# Substitutions in a minibinder against Stage V sporulation protein S

The target is Stage V sporulation protein S from Bacillota.

Target sequence: MEVLKVSAKSTPNSVAGALAGVIRERGAAEIQAIGAGALNQSIKAIAIARGLSPQVELTSFVSQPLQIFKLRVKNEQR

Starting binder sequence: DNEPELTLEEAKAKLRKMREAIKQDPEFNAFFESKEEADKTADEMMDTLEEMAKNPKFRKSALKTVEDFMKEIKKQAKELVAKKQ

Backbone model:
Amino acid sequence: MEVLKVSAKSTPNSVAGALAGVIRERGAAEIQAIGAGALNQSIKAIAIARGLSPQVELTSFVSQPLQIFKLRVKNEQR
Amino acid sequence: DNEPELTLEEAKAKLRKMREAIKQDPEFNAFFESKEEADKTADEMMDTLEEMAKNPKFRKSALKTVEDFMKEIKKQAKELVAKKQ
């Protein structure tokens, strides 16, 4: 599974484009974010990617100590 | 089933309810070092999603993404409780 690292300084549009590309190529991606700002940018990016490709869904959220967040996003087949 | 078209006013009302629900969610609050940090994070997230919802193309995606996020937080909490039983 491809991993995308997101920071508070990441641009949601750029992350959304990368996310959509990885999902198109691999079927799924995992976002890794550290801190509240990175989490925000990740959620924004997923919303943008989902608007561009409605099949995109957040399918897993895991929180770990020290504000480490892992979000898995998949292409839902219909 | 036909899904009704979602107006901007309906989307804003739903997003406002979800903003308050996430601020009161103890699982969300536990991710942060303080209630202040949690509230600021929720407000910034929801402000952007409300702005995004002004565009009809992204209106439903903004709502569904927050719904998915809240659903996964609750799923994580339920799995932890089930392990303790």

All structures and effects described here come from a prediction model rather than from measurement, so real binding may differ.

## 1. K64R, D68E, I73M and Q76R

In the starting binder, K64 lies against target R50, while D68 forms a salt bridge with that arginine and touches L58. Binder I73 rests on target F61, and Q76 hydrogen-bonds to the backbone and side chain of target S63.

The combination is predicted to impair binding, so the starting binder remains the parent sequence. E68 keeps the salt bridge and M73 still meets target F61, but R76 has no lasting contact and R64 puts positive charge beside target R50. Either could contribute, though the substitutions are not tested separately.

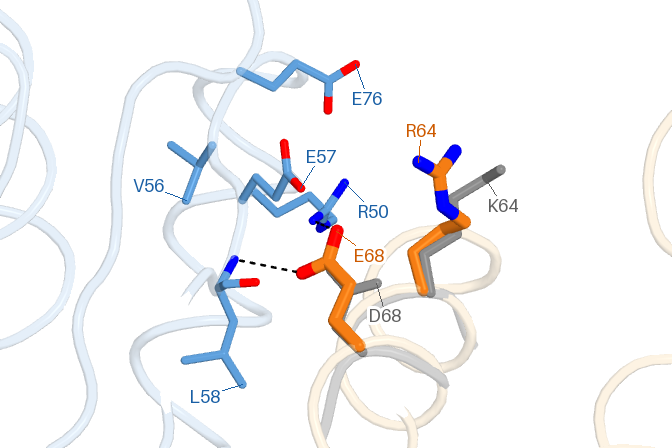
D68E and K64R near target R50, E57 and L58, with old side chains in gray, new ones in orange and target residues in blue. Dashes in these pictures mark polar contacts in a single prediction; the description keeps to bonds found in a majority of the models.

## 2. E44M

Binder E44, in helix 3, only grazes target N40 and K44. Predicted affinity falls sharply with methionine.

M44 settles against target N40, but binder T41 loses its backbone hydrogen bond to that residue, and other contacts with target A36 and Q67 disappear. Removing a negative charge near target K44 may also matter.

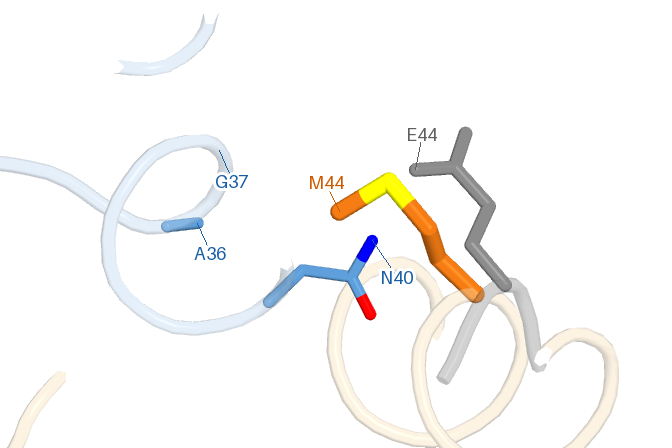
E44M with target A36, G37 and N40.

## 3. K75V

Binder K75, in helix 4, makes only glancing contact with target T59. Valine leaves predicted affinity about the same and is not kept.

V75 has no regular partner, which suggests a peripheral position. The backbone hydrogen bond from binder F31 to target Q67 also goes, apparently at little cost.

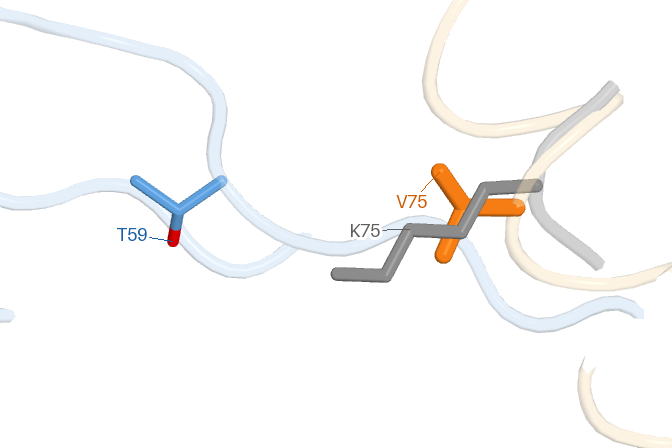
K75V beside target T59.

## 4. F32W, F58M, T65Y and Q76Y

Binder F32 reaches from a loop to target A36. In helix 4, F58 covers target I48, G51 and L52, T65 sits against target I46 and A47, and Q76 bonds to target S63.

The calculation strongly disfavors this design. It finds no reliable placement for the binder, so new contacts cannot be assigned. Crowding by a large tyrosine at position 65 is one possibility, but any of the four substitutions could be responsible.

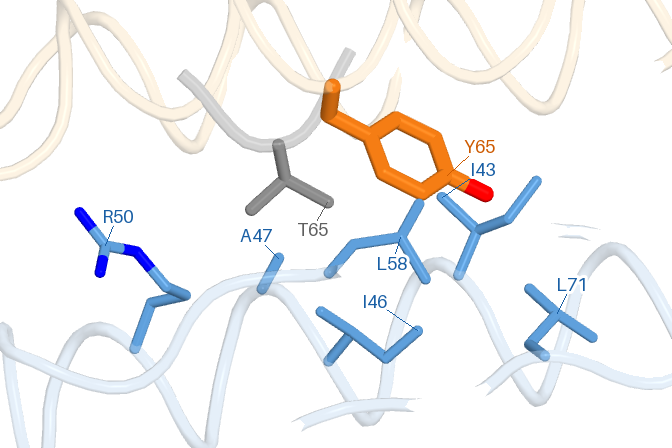
T65Y among target I43, I46, A47, R50 and L58.

## 5. F69I

Binder F69 nestles among target L39, I43, L58 and F61, a hydrophobic patch spanning helix and strands. Isoleucine is expected to reduce affinity drastically.

The model can no longer position the binder with confidence. Since this is the only substitution, hydrophobicity alone seems insufficient here: a shorter, beta-branched side chain probably cannot fill the space that the flat ring occupies.

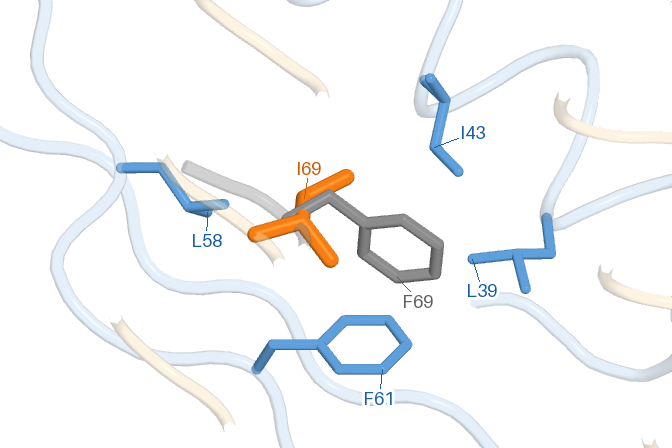
F69I with target L39, I43, L58 and F61.

## 6. T48D

Binder T48, in helix 3, lies against target K44. Aspartate is predicted to improve binding, and this design becomes the parent sequence.

D48 keeps that contact, and binder K64 gains a backbone hydrogen bond to target R50, although binder F31 loses its bond to target Q67 and E37 leaves target A36. Placing a carboxylate beside the positive lysine is the likely benefit, even though no salt bridge is evident in this model.

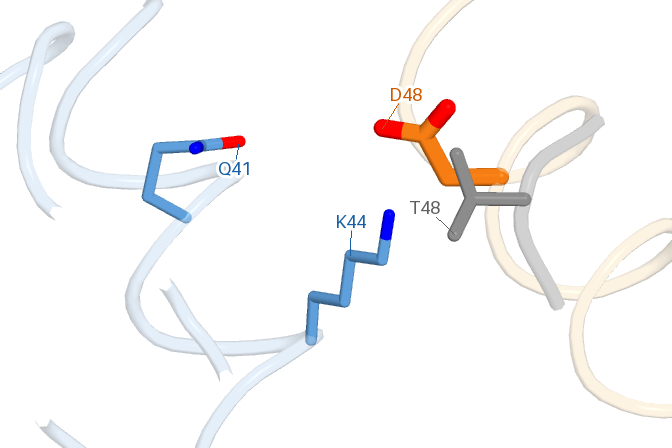
T48D near target Q41 and K44.

## 7. E37L, D48L, S61D and K64M

Binder E37 hydrogen-bonds to target Q67, and D48 meets target K44. Binder S61 bonds to the backbone of target A47 and touches R50, the partner of K64's backbone hydrogen bond.

Predicted affinity drops steeply, and the binder adopts a different pose. L37 now meets target R50 and P54, L48 lies on target I43, L58, F61 and L71, D61 moves to target A36, and M64 has no stable partner. The original polar groups may help hold the two proteins in register.

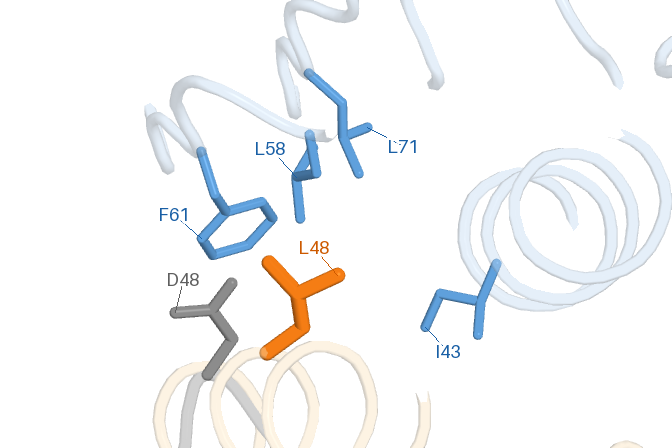
D48L with target I43, L58, F61 and L71, with the old binder superimposed on the new pose.

## 8. E72L

Binder E72, in helix 4, lies across the target strand at L58, T59, S60 and F61. Leucine is expected to enhance affinity and joins D48 in the parent sequence.

L72 touches the same stretch. A nonpolar side chain probably suits the surface around target L58 and F61 better than a carboxylate, which is costly to shield from water. The gain comes even though binder K64 loses its bond to target R50 and binder D68 leaves target L58.

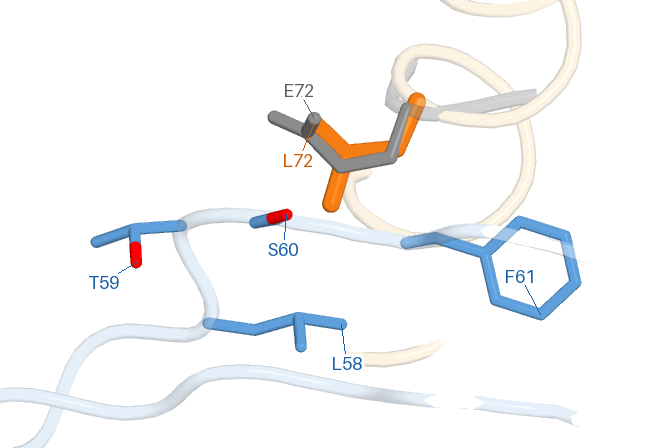
E72L over target L58, T59, S60 and F61.

## 9. F58Y

Binder F58 covers I48, G51 and L52 at the end of a target helix. The calculation has no clear preference for tyrosine, so phenylalanine stays.

Y58 covers the same residues. The ring presumably does the work, with the hydroxyl tolerated but finding no bonding partner on the target.

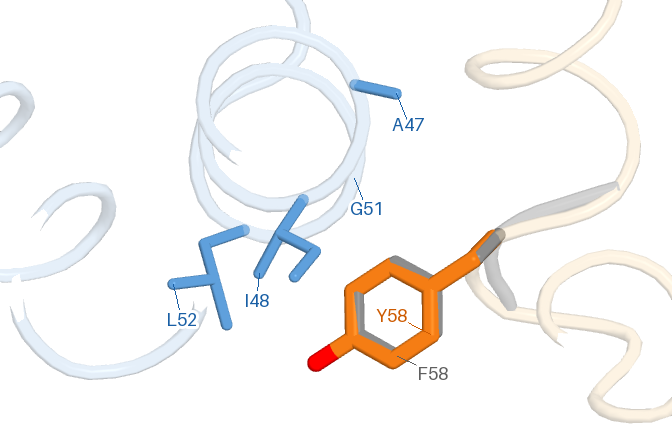
F58Y with target A47, I48, G51 and L52.

## 10. E37T, T41A, E44R and F58K

Binder E37 bonds to target Q67, while T41 touches target A36 and makes a backbone hydrogen bond to N40. Binder E44 brushes target N40, and F58 covers target I48, G51 and L52.

Together these substitutions are predicted to impair binding severely. T37 and K58 make no persistent contact, and A41 and R44 scarcely reach the target. Binder D48 gains a hydrogen bond to target N40, but T65 loses one to target R50. Losing contacts at both ends of the interface plausibly explains the size of the drop.

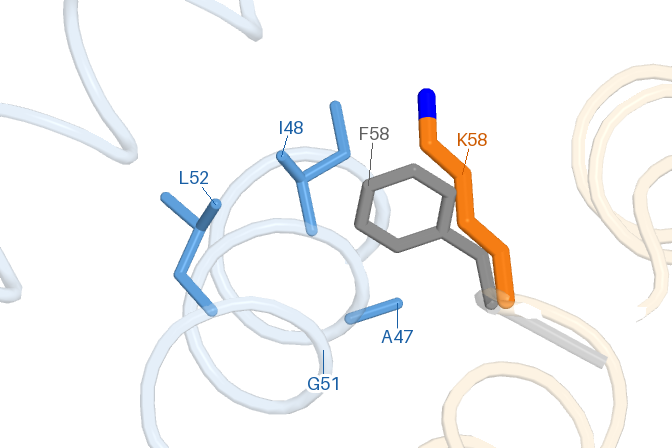
F58K with target A47, I48, G51 and L52.

## 11. L72Y

Binder L72 spans the target strand from L58 to F61. With tyrosine, predicted affinity falls, and leucine is retained.

Y72 adds a hydrogen bond to the backbone of target T59 but no longer touches F61. Nonpolar contact with that target ring may be worth more than the new bond.

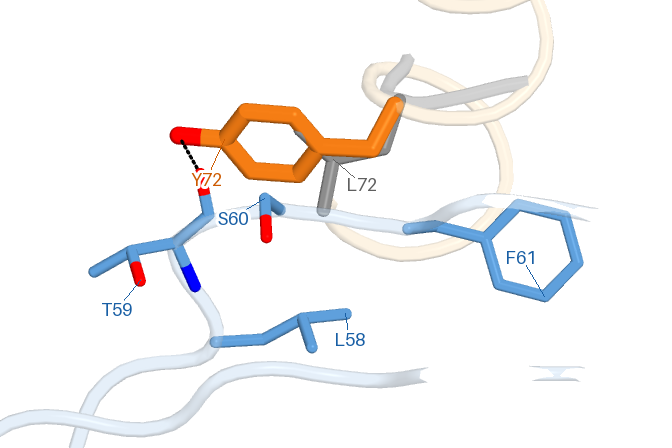
L72Y over target L58, T59, S60 and F61.

## 12. M45L

Binder M45, in helix 3, rests on target N40 and I43. Leucine is expected to make little difference to affinity, and the parent sequence is unchanged.

L45 reaches the same residues, so either medium-sized hydrophobic side chain appears to fit.

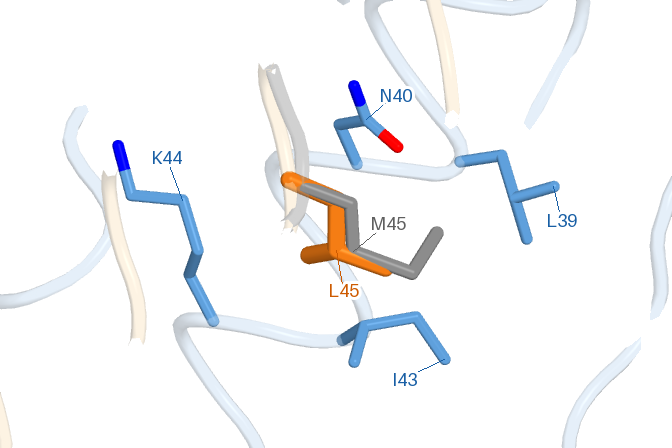
M45L with target L39, N40, I43 and K44.

## 13. E33K

Binder E33 sits in a loop, just within reach of target Q67. Reversing its charge has no appreciable effect on predicted affinity and is not adopted here.

K33 is equally marginal, suggesting that charge matters little at this position. Binder F31 regains its bond to target Q67 and E37 returns to target A36, without a clear benefit.

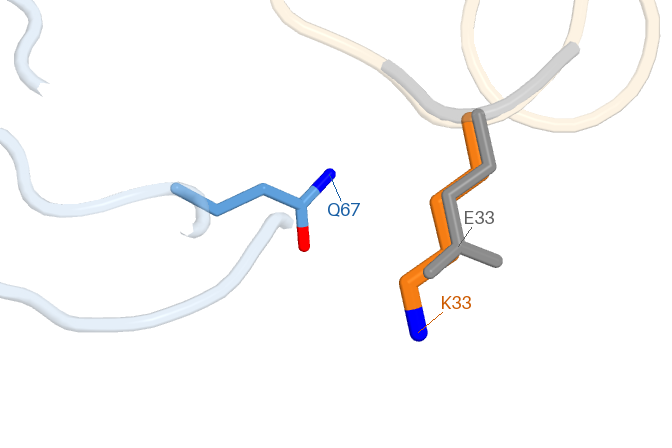
E33K beside target Q67.

## 14. T41Y

Binder T41 touches target A36 and makes a backbone hydrogen bond to N40. The calculation disfavors tyrosine.

Y41 lies on target A36 and G37, but the hydrogen bond is gone, and binder F69 loses contact with target L39. The bulky ring may keep helix 3 from seating closely against these small target residues.

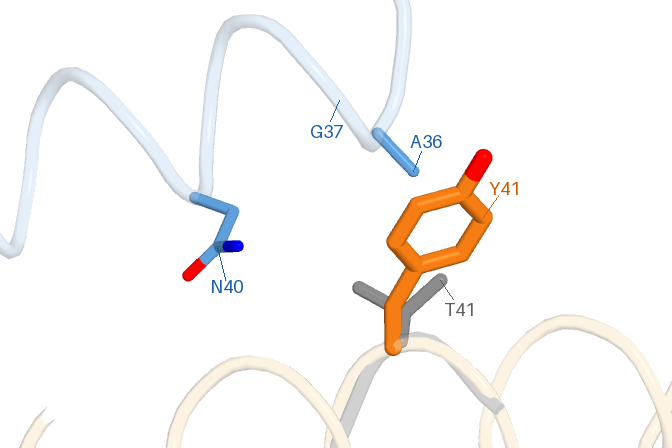
T41Y with target A36, G37 and N40.

## 15. F31L, E33K, M45L and Q76H

Binder F31, in helix 2, contacts target F61, S63 and F69. Binder E33 skims target Q67, M45 rests on target N40 and I43, and Q76 touches target V62 while bonding to S63.

This design is favored by the calculation, and all four substitutions enter the parent sequence. H76 keeps the bond to the backbone of target S63 and lies along F61, V62 and S63. L31 retains target F61 and F69, K33 settles against target Q67, and L45 keeps the methionine's partners. Binder F32 also gains target L39.

E33K and M45L are each neutral alone, which points toward F31L, Q76H or a combined effect, without separating them.

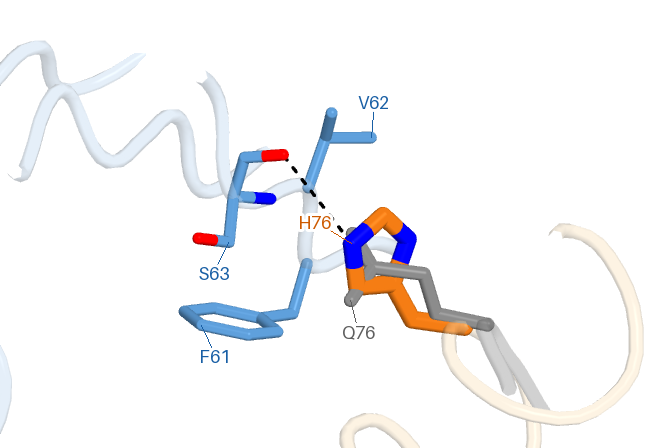
Q76H with target F61, V62 and S63.

## 16. K84Q

Binder K84, near the end of helix 4, has no consistent contact with the target. Predicted affinity is essentially unchanged with glutamine, so lysine stays. Q84 is likewise away from the interface, which probably explains the indifference.

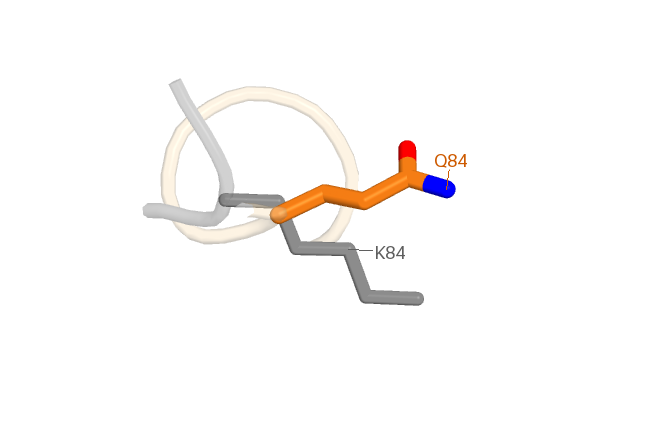
K84Q, with no target residue near enough to be drawn.

## 17. E37D, L45A, K57R and L72K

Binder E37 touches target A36 and bonds to Q67, while L45 rests on target N40 and I43. Binder K57 grazes target G51 and L52, and L72 spans target L58 to F61.

The set is expected to reduce affinity and is dropped. The shorter D37 and A45 lose most or all of their contact, R57 remains marginal, and K72 keeps only target L58 and T59. Binder T41 also loses its bond to target N40. Reduced coverage of target I43 and F61 is a plausible contributor.

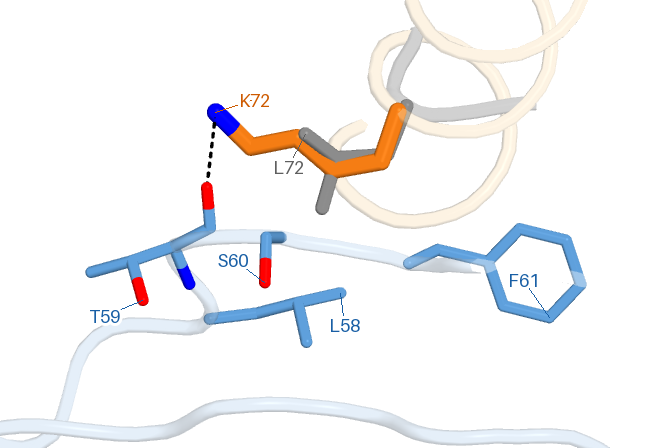
L72K over target L58, T59, S60 and F61.

## 18. L45F, K57E, A62G and I73L

Binder L45 meets target N40 and I43, and I73 meets target F61. Binder K57 lightly touches target G51 and L52, as A62 does target A47.

Predicted affinity falls a long way. F45 extends to target K44, L73 keeps target F61, and E57 and G62 remain marginal, while binder F69 loses target L39. These modest shifts do not explain so large a drop. Glycine could destabilize helix 4, or F45 could crowd the interface.

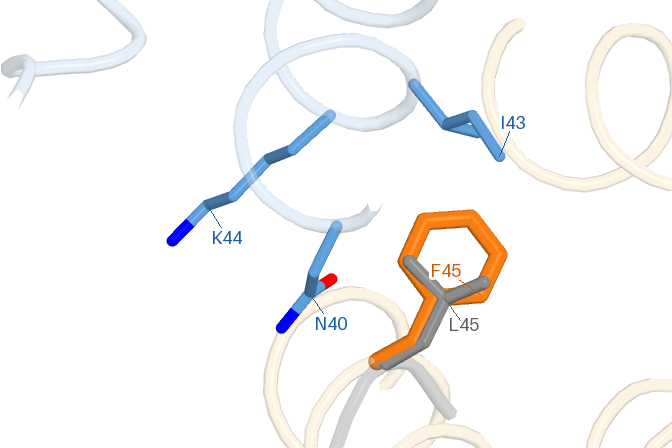
L45F with target N40, I43 and K44.

## 19. A62T

Binder A62, in helix 4, is only just in contact with target A47. Threonine is neither favored nor disfavored by the calculation and is not carried forward.

T62 is no more engaged than alanine. Small rearrangements elsewhere, such as binder L45 replacing M52 against target K44, seem to have little net effect.

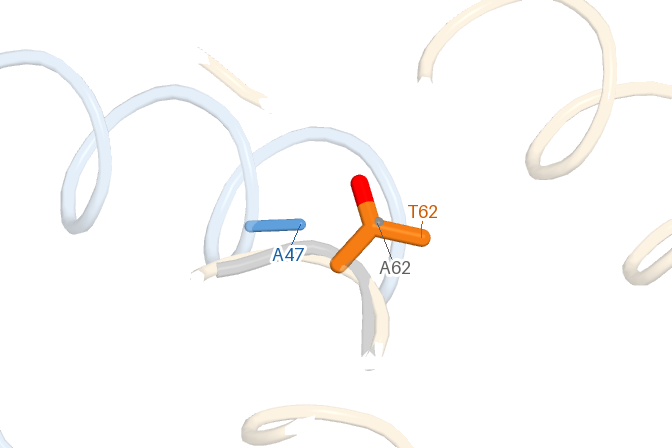
A62T beside target A47.

## The resulting binder

Design 15 is the best overall, carrying F31L, E33K, M45L, T48D, E72L and Q76H. Its predicted binding is much better than that of the starting binder, and its interface is modelled with confidence.

Final sequence: DNEPELTLEEAKAKLRKMREAIKQDPEFNALFKSKEEADKTADELMDDLEEMAKNPKFRKSALKTVEDFMKLIKKHAKELVAKKQ

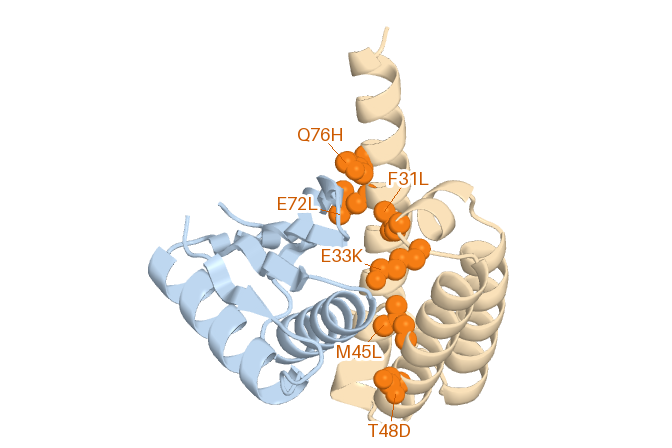
The final complex, with the target in pale blue, the binder in pale orange and side chains that differ from the start as orange spheres.

## What the predictions favor against this target

The predictions favor a well-fitted hydrophobic center. Binder F69 sits on target L39, I43 and F61, and even isoleucine is a poor replacement. Around it, leucine is preferred to glutamate or tyrosine at binder position 72, methionine or leucine suits position 45, and L31, I73 and H76 also cover target F61. Farther out, either phenylalanine or tyrosine at binder position 58 covers target I48, G51 and L52.

At the rim, the favored design pairs acidic residues with the target's basic ones: in the final model, binder D48 forms a salt bridge with target K44, and D68 with target R50. Binder E37, T41, S61, T65 and H76 supply hydrogen bonds to target Q67, N40, A47, R50 and S63, respectively. Binder positions 33, 62, 75 and 84 tolerate the single substitutions tried.

The calculations argue against losing the ring at binder position 69, giving up contact with target F61 at position 72, putting a bulky ring at position 41, or replacing E44 with methionine, however slight that glutamate's contacts look.